# Nanobody swaps against a phage tail assembly protein

The target was a phage tail assembly protein from Streptosporangiaceae, possibly a single domain of it.

Target sequence: MAKIHIGDDSVEFDLNHLPLHEGIALQKATGWRIKQLVEALQDGDMLAIAGLAWLALKRMGKDVTFADIESGVYPIDLASISVDVEEEPDPSLNGEAKTSPANA

Starting nanobody, numbered sequentially: QVKLEESGGGLVQAGGSLRLSCAASGSFFIFFSMGWFRQAPGKEREFVADIRYNNGKTYYADSVKGRFTIYRDNYKNTVYLQMNSLKPEDTAVYYCNALNLLTRQDYWGQGTQVTVSS

The two are predicted to dock like this:
């Protein structure tokens, strides 16, 4: 499960298992379908990145609209946005994740 | 389209050093981890090292800890693997890997040969 960080706050996030209401909200706000959003993120599209950040902020309980982010009323430093995974890289050949990282 | 280009492989005597480079292009890499795997003839590909793009956290296979160092140059979107105290057992093709942490899609370079002579 990936985590999205915005500054010191973080939330778990999985684009493959996005609740329908979040997918609808994101599509309405950005105009992107989920597949197109993923491609836009890979291209560094600022609107796509703003959509991801907005959804993360909503999950964190922040009362922020997408318009607040677009306008800069709620400012976000791009450098404060990051993603990680909890699992250490799997030392196996194919890198497939295990459910237990405790193996030494 | 994501492209990974490895360089820096070669022939070196045991105890020597090499530095591998992996230049990444064709994507916005703040959501990626990048790293190295290796494959010796007749063996399965194995993990070597990984670095997270945005926070710089590093991970190493036990077999290379203390000898190899992974680091990056964010201006060039390039990841390096400094390999010191090389052993014949380190002989392999080294592959650069980039993993999009949001989509779990990964990308691979073509590989660069490292040969450590005894």
């Amino acid at each position: 499960m990936a985590k999205i960080h915005i500054g010191d706050d973080s939330v778990e996030f999985d684009l493959n298992h996005l609740p329908l209401h979040e997918g609808i909200a994101l599509q309405k706000a950005t105009g992107w379908r989920i597949k197109q959003l993923v491609e836009a993120l890979q291209d560094g599209d600022m609107l796509a990145i703003a959509g991801l950040a907005w959804l993360a902020l909503k999950r964190m309980g922040k009362d922020v609209t997408f318009a607040d982010i677009e306008s800069g009323v709620y400012p976000i430093d791009l450098a404060s946005i990051s993603v990680d995974v909890e699992e250490e890289p799997d030392p196996s050949l194919n890198g497939e994740a295990k459910t237990s990282p405790a193996n030494a | 389209q994501v492209k990974l280009e490895e360089s820096g492989g070669g022939l070196v005597q045991a105890g020597g050093s090499l530095r591998l480079s992996c230049a990444a292009s064709g994507s916005f890499f703040i959501f990626f981890s990048m790293g190295w795997f290796r494959q010796a003839p007749g063996k399965e590909r194995e993990f070597v090292a990984d670095i997270r793009y945005n926070n710089g956290k590093t991970y190493y296979a036990d077999s290379v800890k203390g000898r190899f160092t992974i680091y990056r140059d964010n201006y060039k979107n390039t990841v390096y693997l400094q390999m010191n105290s090389l052993k014949p057992e380190d002989t392999a093709v080294y592959y650069c890997n980039a993993l999009n942490l949001l989509t779990r899609q990964d990308y691979w370079g073509q590989g660069t040969q490292v040969t450590v002579s005894s």

All structures and outcomes were computed rather than measured, with each effect resting on a prediction model's assessment of the interface.

## Candidate 1: L101Y

L101Y, in CDR3, was predicted to destabilize the complex relative to the starting design. Leucine had lain against target V83, D84 and V85. The tyrosine variant could not be placed reliably, so poor fit of the larger ring was only a possible explanation.

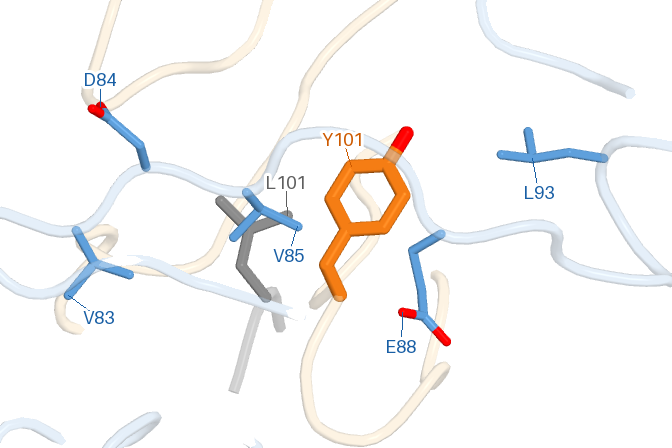
L101Y near target V83, D84 and V85, with the old side chain gray, the new one orange and target residues blue. In every panel, a dashed line is a polar contact in that particular model; the description keeps to bonds found in a majority of the models.

## Candidate 2: Y59S + R104W

The prediction for Y59S + R104W was a less stable complex. In CDR2, Y59 had rested on target E88, while R104 in CDR3 had formed a salt bridge with target D14. The swaps removed a ring and a positive charge, but no dependable pose emerged, and their effects could not be separated.

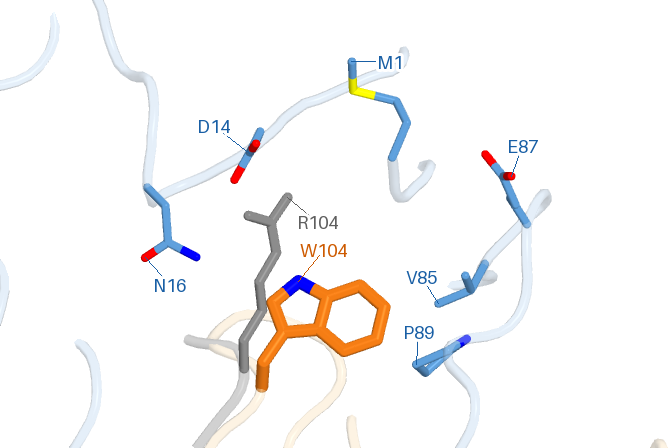
R104W with target D14, N16, V85 and E87.

## Candidate 3: I30N

I30N, in CDR1, was predicted to stabilize the complex greatly. Isoleucine had only grazed target L78. Asparagine hydrogen-bonded to the backbone of target A79 and I81, packed against S82 and made a backbone-to-backbone bond with V83. Its amide probably satisfied exposed backbone groups along this strand, which a hydrocarbon side chain cannot do.

The pose shifted, bringing binder F31 against target I81 and S82, and binder Y53 against S82, although binder F28 and Y107 lost their bonds to target Q42. This became the best design so far.

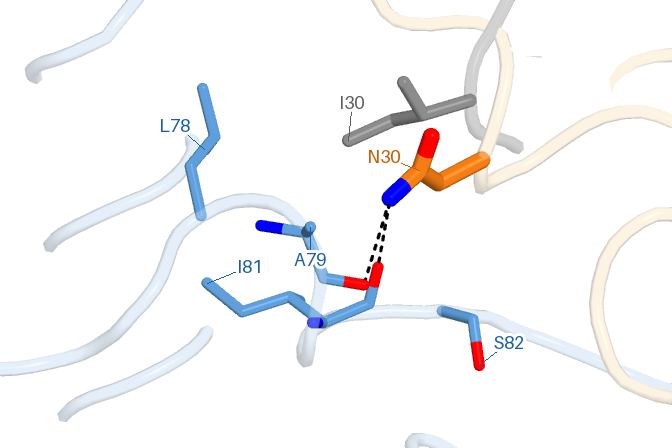
I30N beside target L78, A79, I81 and S82.

## Candidate 4: L101V + D106M

Together, the CDR3 swaps L101V + D106M were predicted to destabilize the complex sharply. Valine kept target V83 and V85 but lost D84. Methionine reached target L93, where aspartate had only brushed T99. The shorter side chain at 101 may have covered the strand less well, though either swap could have been responsible.

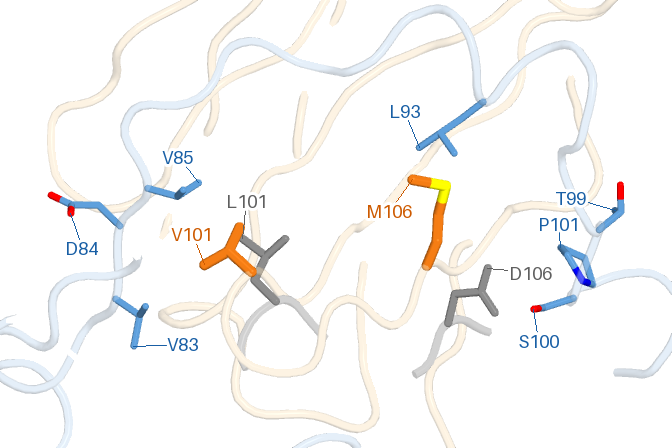
L101V + D106M with target V83, D84, V85, L93 and T99.

## Candidate 5: G26H

With G26H in CDR1, the complex was predicted to lose stability. Glycine had sat at the fringe of target Q42 and D43, and histidine found no lasting partner. The pose moved, and binder Q1 gained a backbone hydrogen bond to target D43. The loop may have depended on glycine's small size or flexibility.

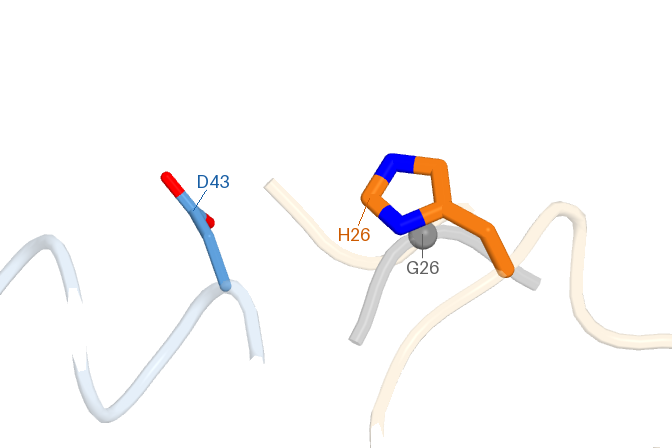
G26H near target D43.

## Candidate 6: Y53F + K57N

A large predicted destabilization followed Y53F + K57N, both in CDR2. Tyrosine had packed against target S82, but phenylalanine made no persistent contact. Neighbouring binder N54 also lost its packing on target H5 and its hydrogen bond to S82. Position 57 had no steady contact in either form, which pointed toward the missing tyrosine hydroxyl without isolating it.

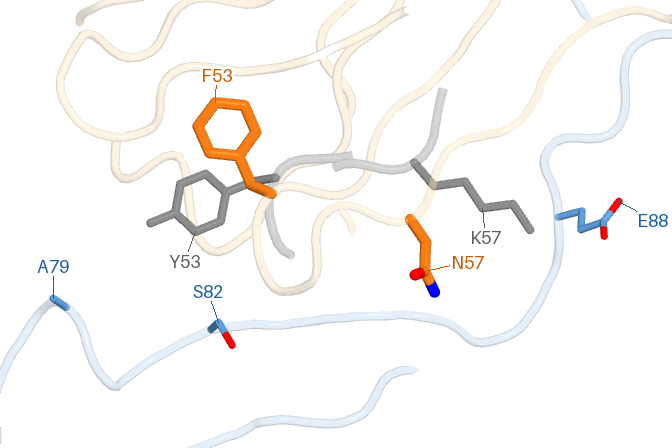
Y53F + K57N with target A79, S82 and E88.

## Candidate 7: T103N

T103N, in CDR3, left the predicted stability essentially unchanged. Threonine had touched target Q42, whereas asparagine touched V38 in a shifted pose. Binder F28 and N30 gained hydrogen bonds to the target backbone, while binder F31, N54 and L102 each lost some packing. These changes apparently balanced, and T103 was retained.

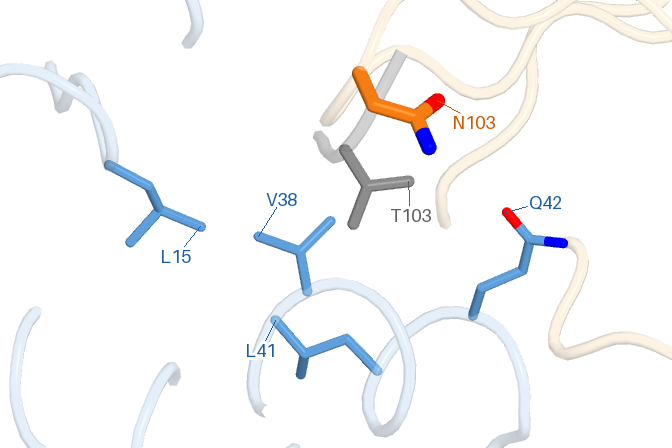
T103N among target L15, V38, L41 and Q42.

## Candidate 8: F28V

The CDR1 swap F28V was predicted to destabilize the complex severely. Phenylalanine had spanned target I49 and L78, two hydrophobic helix residues. Valine is also nonpolar but was probably too short to bridge them, though the modelled pose was too uncertain to confirm this.

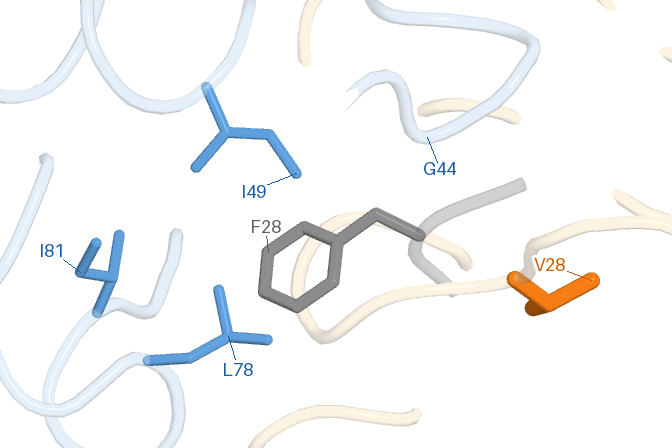
F28V with target G44, I49, L78 and I81.

## Candidate 9: Y53W

Y53W made the predicted complex much less stable. Tyrosine's contact with target S82 could not be compared with tryptophan's, because no reliable arrangement was found. Alongside the phenylalanine variant, this suggested that an aromatic ring alone was insufficient and that tyrosine's shape and hydroxyl mattered.

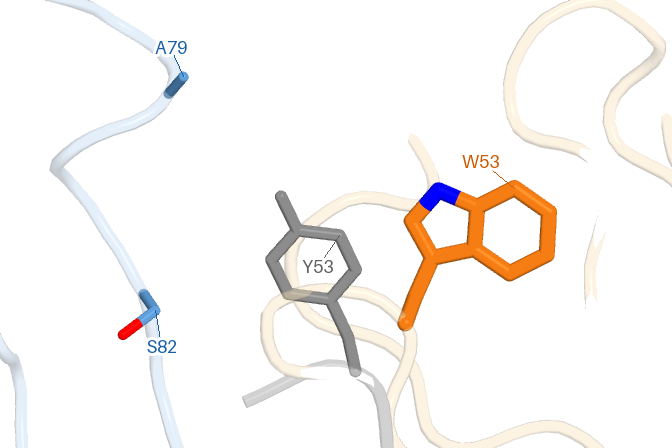
Y53W near target A79 and S82.

## Candidate 10: F28N + L102F

For F28N + L102F, the model predicted strong destabilization. Binder F28 had covered target I49 and L78, and L102 in CDR3 had nestled among target F13, L15, L41, L52 and V83. One swap put a polar group at a hydrophobic patch, and the other added bulk to a possibly snug site. Without a trustworthy pose or separate variants, neither could be singled out.

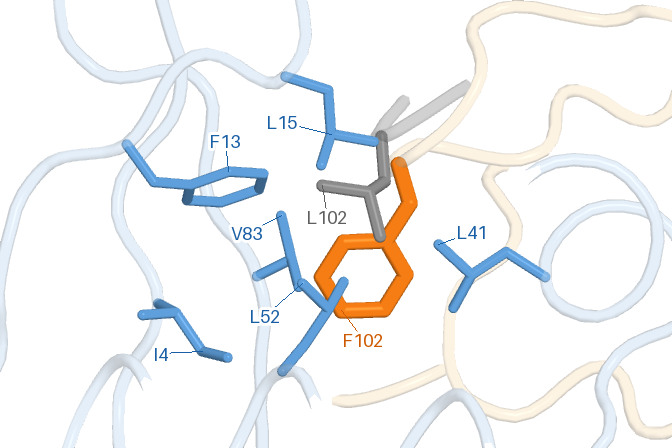
L102F surrounded by target F13, L15, L41, L52 and V83.

## Candidate 11: G26Y

G26Y was predicted to destabilize the complex. Where glycine had scarcely met target Q42 and D43, tyrosine packed on D43 and G44 and hydrogen-bonded to the G44 backbone. Despite this and some gains elsewhere, binder S27 lost its bond to target Q42, and binder F31 left target I81. As with histidine, a ring here may have disturbed the rest of CDR1.

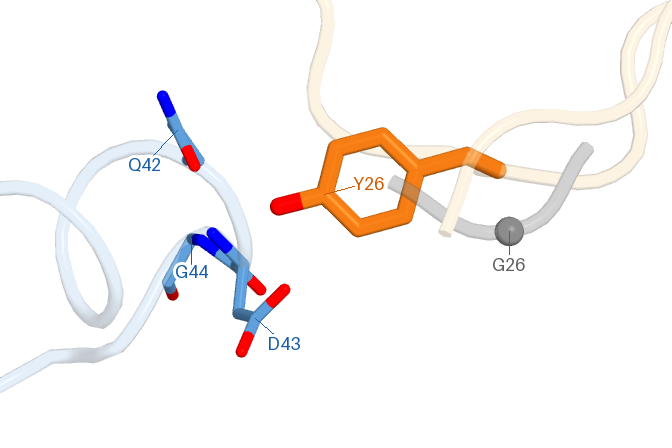
G26Y near target Q42, D43 and G44, with the old binder laid onto the new pose.

## Candidate 12: L101I

Predicted stability fell with L101I. Isoleucine held target V83 and D84 but lost V85, and adjacent binder L102 came away from target L15 and L41. Since the two side chains are isomers, shape was the likely issue: branching nearer the backbone may have unseated both residues.

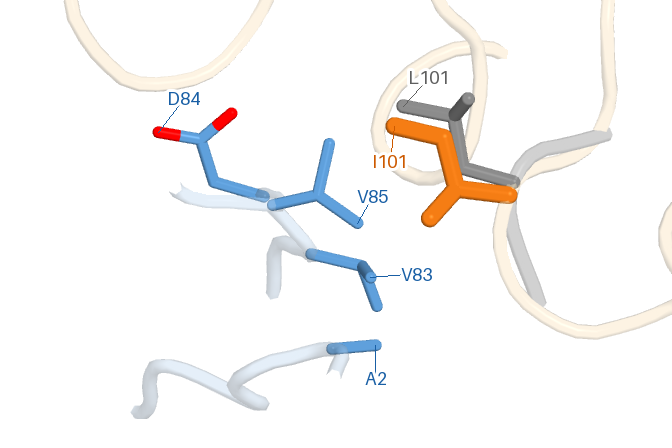
L101I against target V83, D84 and V85.

## Candidate 13: R52G

R52G, in CDR2, was predicted to destabilize the complex considerably. Arginine had hydrogen-bonded to the backbone of target E87, and glycine made no steady contact. As the pose shifted, binder N54 lost target H5 and D84, and binder L102 lost target L15. Arginine's long, positive side chain probably anchored CDR2 to this acidic stretch.

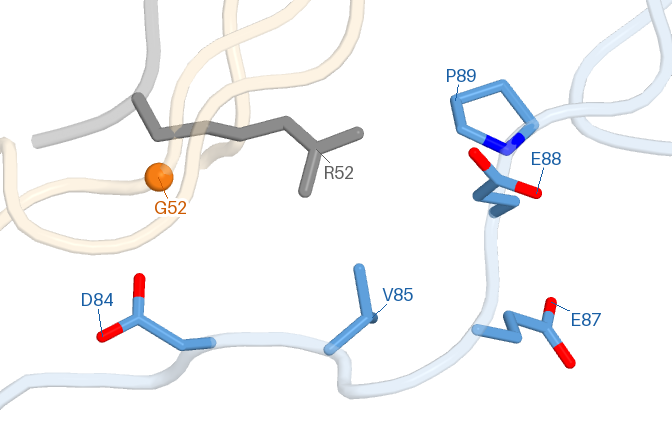
R52G with target D84, V85, E87 and E88.

## Candidate 14: L99E + Y107F

The CDR3 pair L99E + Y107F was predicted to stabilize the complex. Leucine had lacked a steady partner, and glutamate only just reached the oppositely charged target K98. Phenylalanine gave up tyrosine's marginal contact with target Q42.

These local changes explained little. Elsewhere, binder N30 and Y53 gained bonds to the backbone of target L78 and A79, respectively, and binder R52 replaced N54 in packing on target D84. The benefit may have been indirect and could not be assigned to one swap. Both were carried forward.

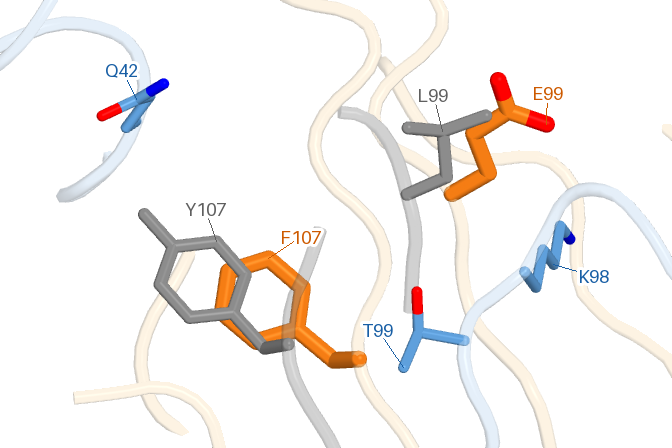
L99E + Y107F with target Q42, K98 and T99.

## Candidate 15: G26H

G26H, now on the design carrying E99 and F107, was predicted to destabilize the complex markedly. Histidine, like glycine, merely skimmed target D43. Binder V2 and F28 gained contacts with target Q42, but binder S27 lost its bond there, and binder F31 and L102 lost target I81 and L41, respectively. The cost again seemed to lie in rearrangement beyond position 26.

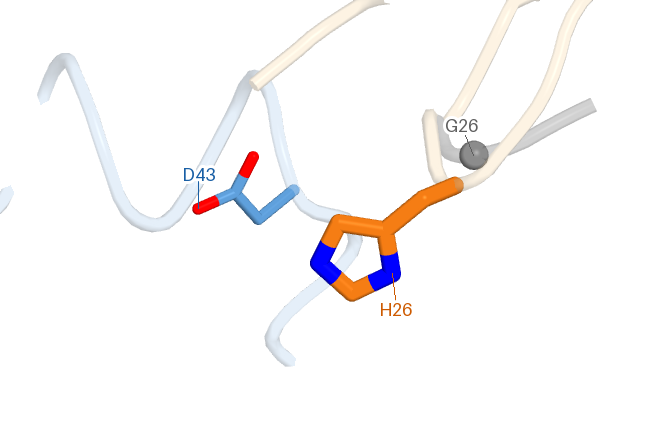
G26H beside target D43.

## Candidate 16: L101R

The complex was predicted to be less stable with L101R. Of leucine's partners, target V83, D84 and V85, arginine kept only V85, and it brought a positive charge close to target K98. Binder R52 also lost its salt bridge with target D84. Repulsion may have contributed, but incomplete coverage of this segment was shared with the valine and isoleucine variants.

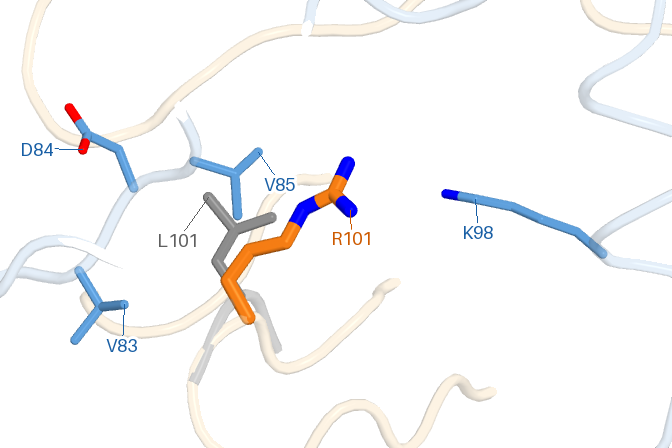
L101R with target V83, D84, V85 and K98.

## Candidate 17: S27I

S27I, in CDR1, was predicted to stabilize the complex. Serine's hydrogen bond to the backbone of target Q42 gave way to a faint isoleucine contact. However, binder F28 regained its own backbone bond to Q42 and its packing on G44, and binder F31 reached target L41. Binder L102 lost target L15 and L52, and binder N97 its bond to target K98.

Isoleucine perhaps helped CDR1 settle, though the F28 gains had also appeared in unsuccessful candidates and were not a full explanation. The swap joined the best design so far.

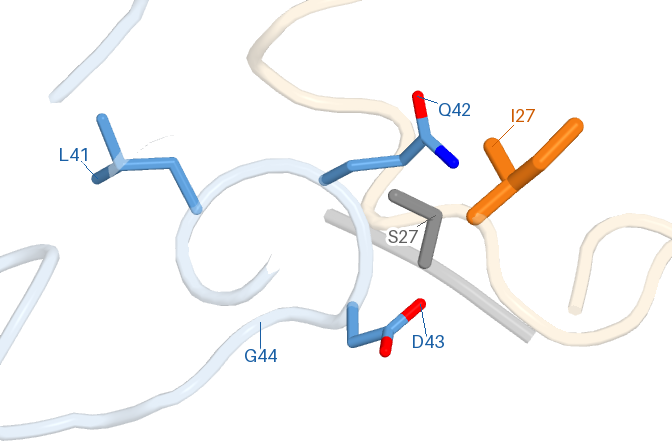
S27I near target L41, Q42, D43 and G44.

## Candidate 18: N30I + R52K

N30I + R52K was predicted to destabilize the complex substantially. Isoleucine only packed on target I81, giving up asparagine's bonds to the backbone of L78, I81 and V83 and its contact with S82. Lysine kept the charge but lost arginine's salt bridge with target D84 and its bonds to the V85 and E87 backbone, perhaps because it lacks the broad guanidinium group.

Binder Y53 also left target A79 and S82, and new bonds to target K98 did not compensate. Earlier single swaps had supported both N30 and R52, but their shares in this loss were unresolved.

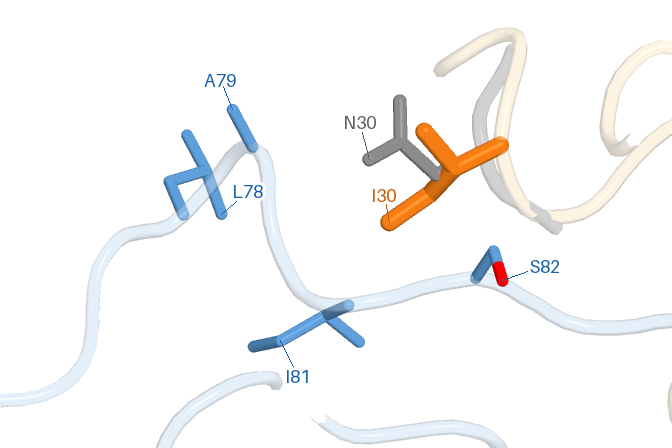
N30I beside target L78, A79, I81 and S82.

## The resulting design

The best design overall was candidate 17, carrying S27I + I30N + L99E + Y107F. Its interface was modelled with confidence, and its complex was predicted to be far more stable than the starting one.

Final sequence: QVKLEESGGGLVQAGGSLRLSCAASGIFFNFFSMGWFRQAPGKEREFVADIRYNNGKTYYADSVKGRFTIYRDNYKNTVYLQMNSLKPEDTAVYYCNAENLLTRQDFWGQGTQVTVSS

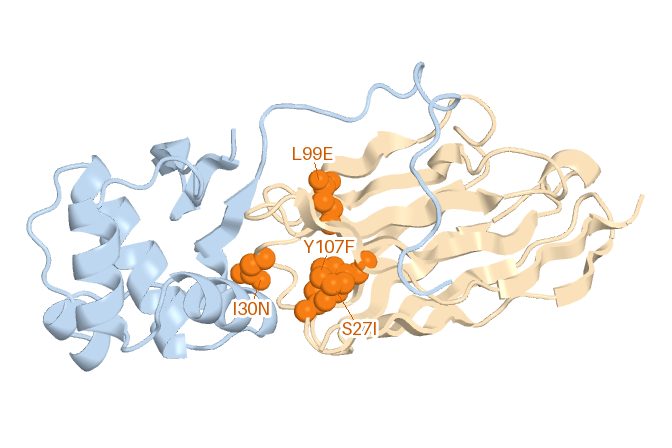
The whole final complex, with the target pale blue, the binder pale orange and side chains differing from the start as orange spheres.

## What this target wants from a binder

The predictions favored polar groups that engaged the target backbone from L78 to E87. Asparagine at binder position 30 gave the largest gain, supported by tyrosine at 53 near target A79 and S82, and arginine at 52 pairing with target D84 and the backbone beyond it.

They also favored well-fitted hydrophobic side chains: phenylalanine at binder position 28 over target I49 and L78, and leucine at 101 along target V83 to V85. Binder F31 and L102 both packed against target L41 and V83, though neither was swapped alone. I27 and the E99 and F107 pair seemed to help indirectly, while position 103 tolerated asparagine.

The predictions argued against rings in place of binder G26, smaller residues at 28 or 52, other aromatics at 53, and every tested replacement for L101. Extra contacts at a swapped position did not ensure a gain, particularly when its neighbours lost theirs.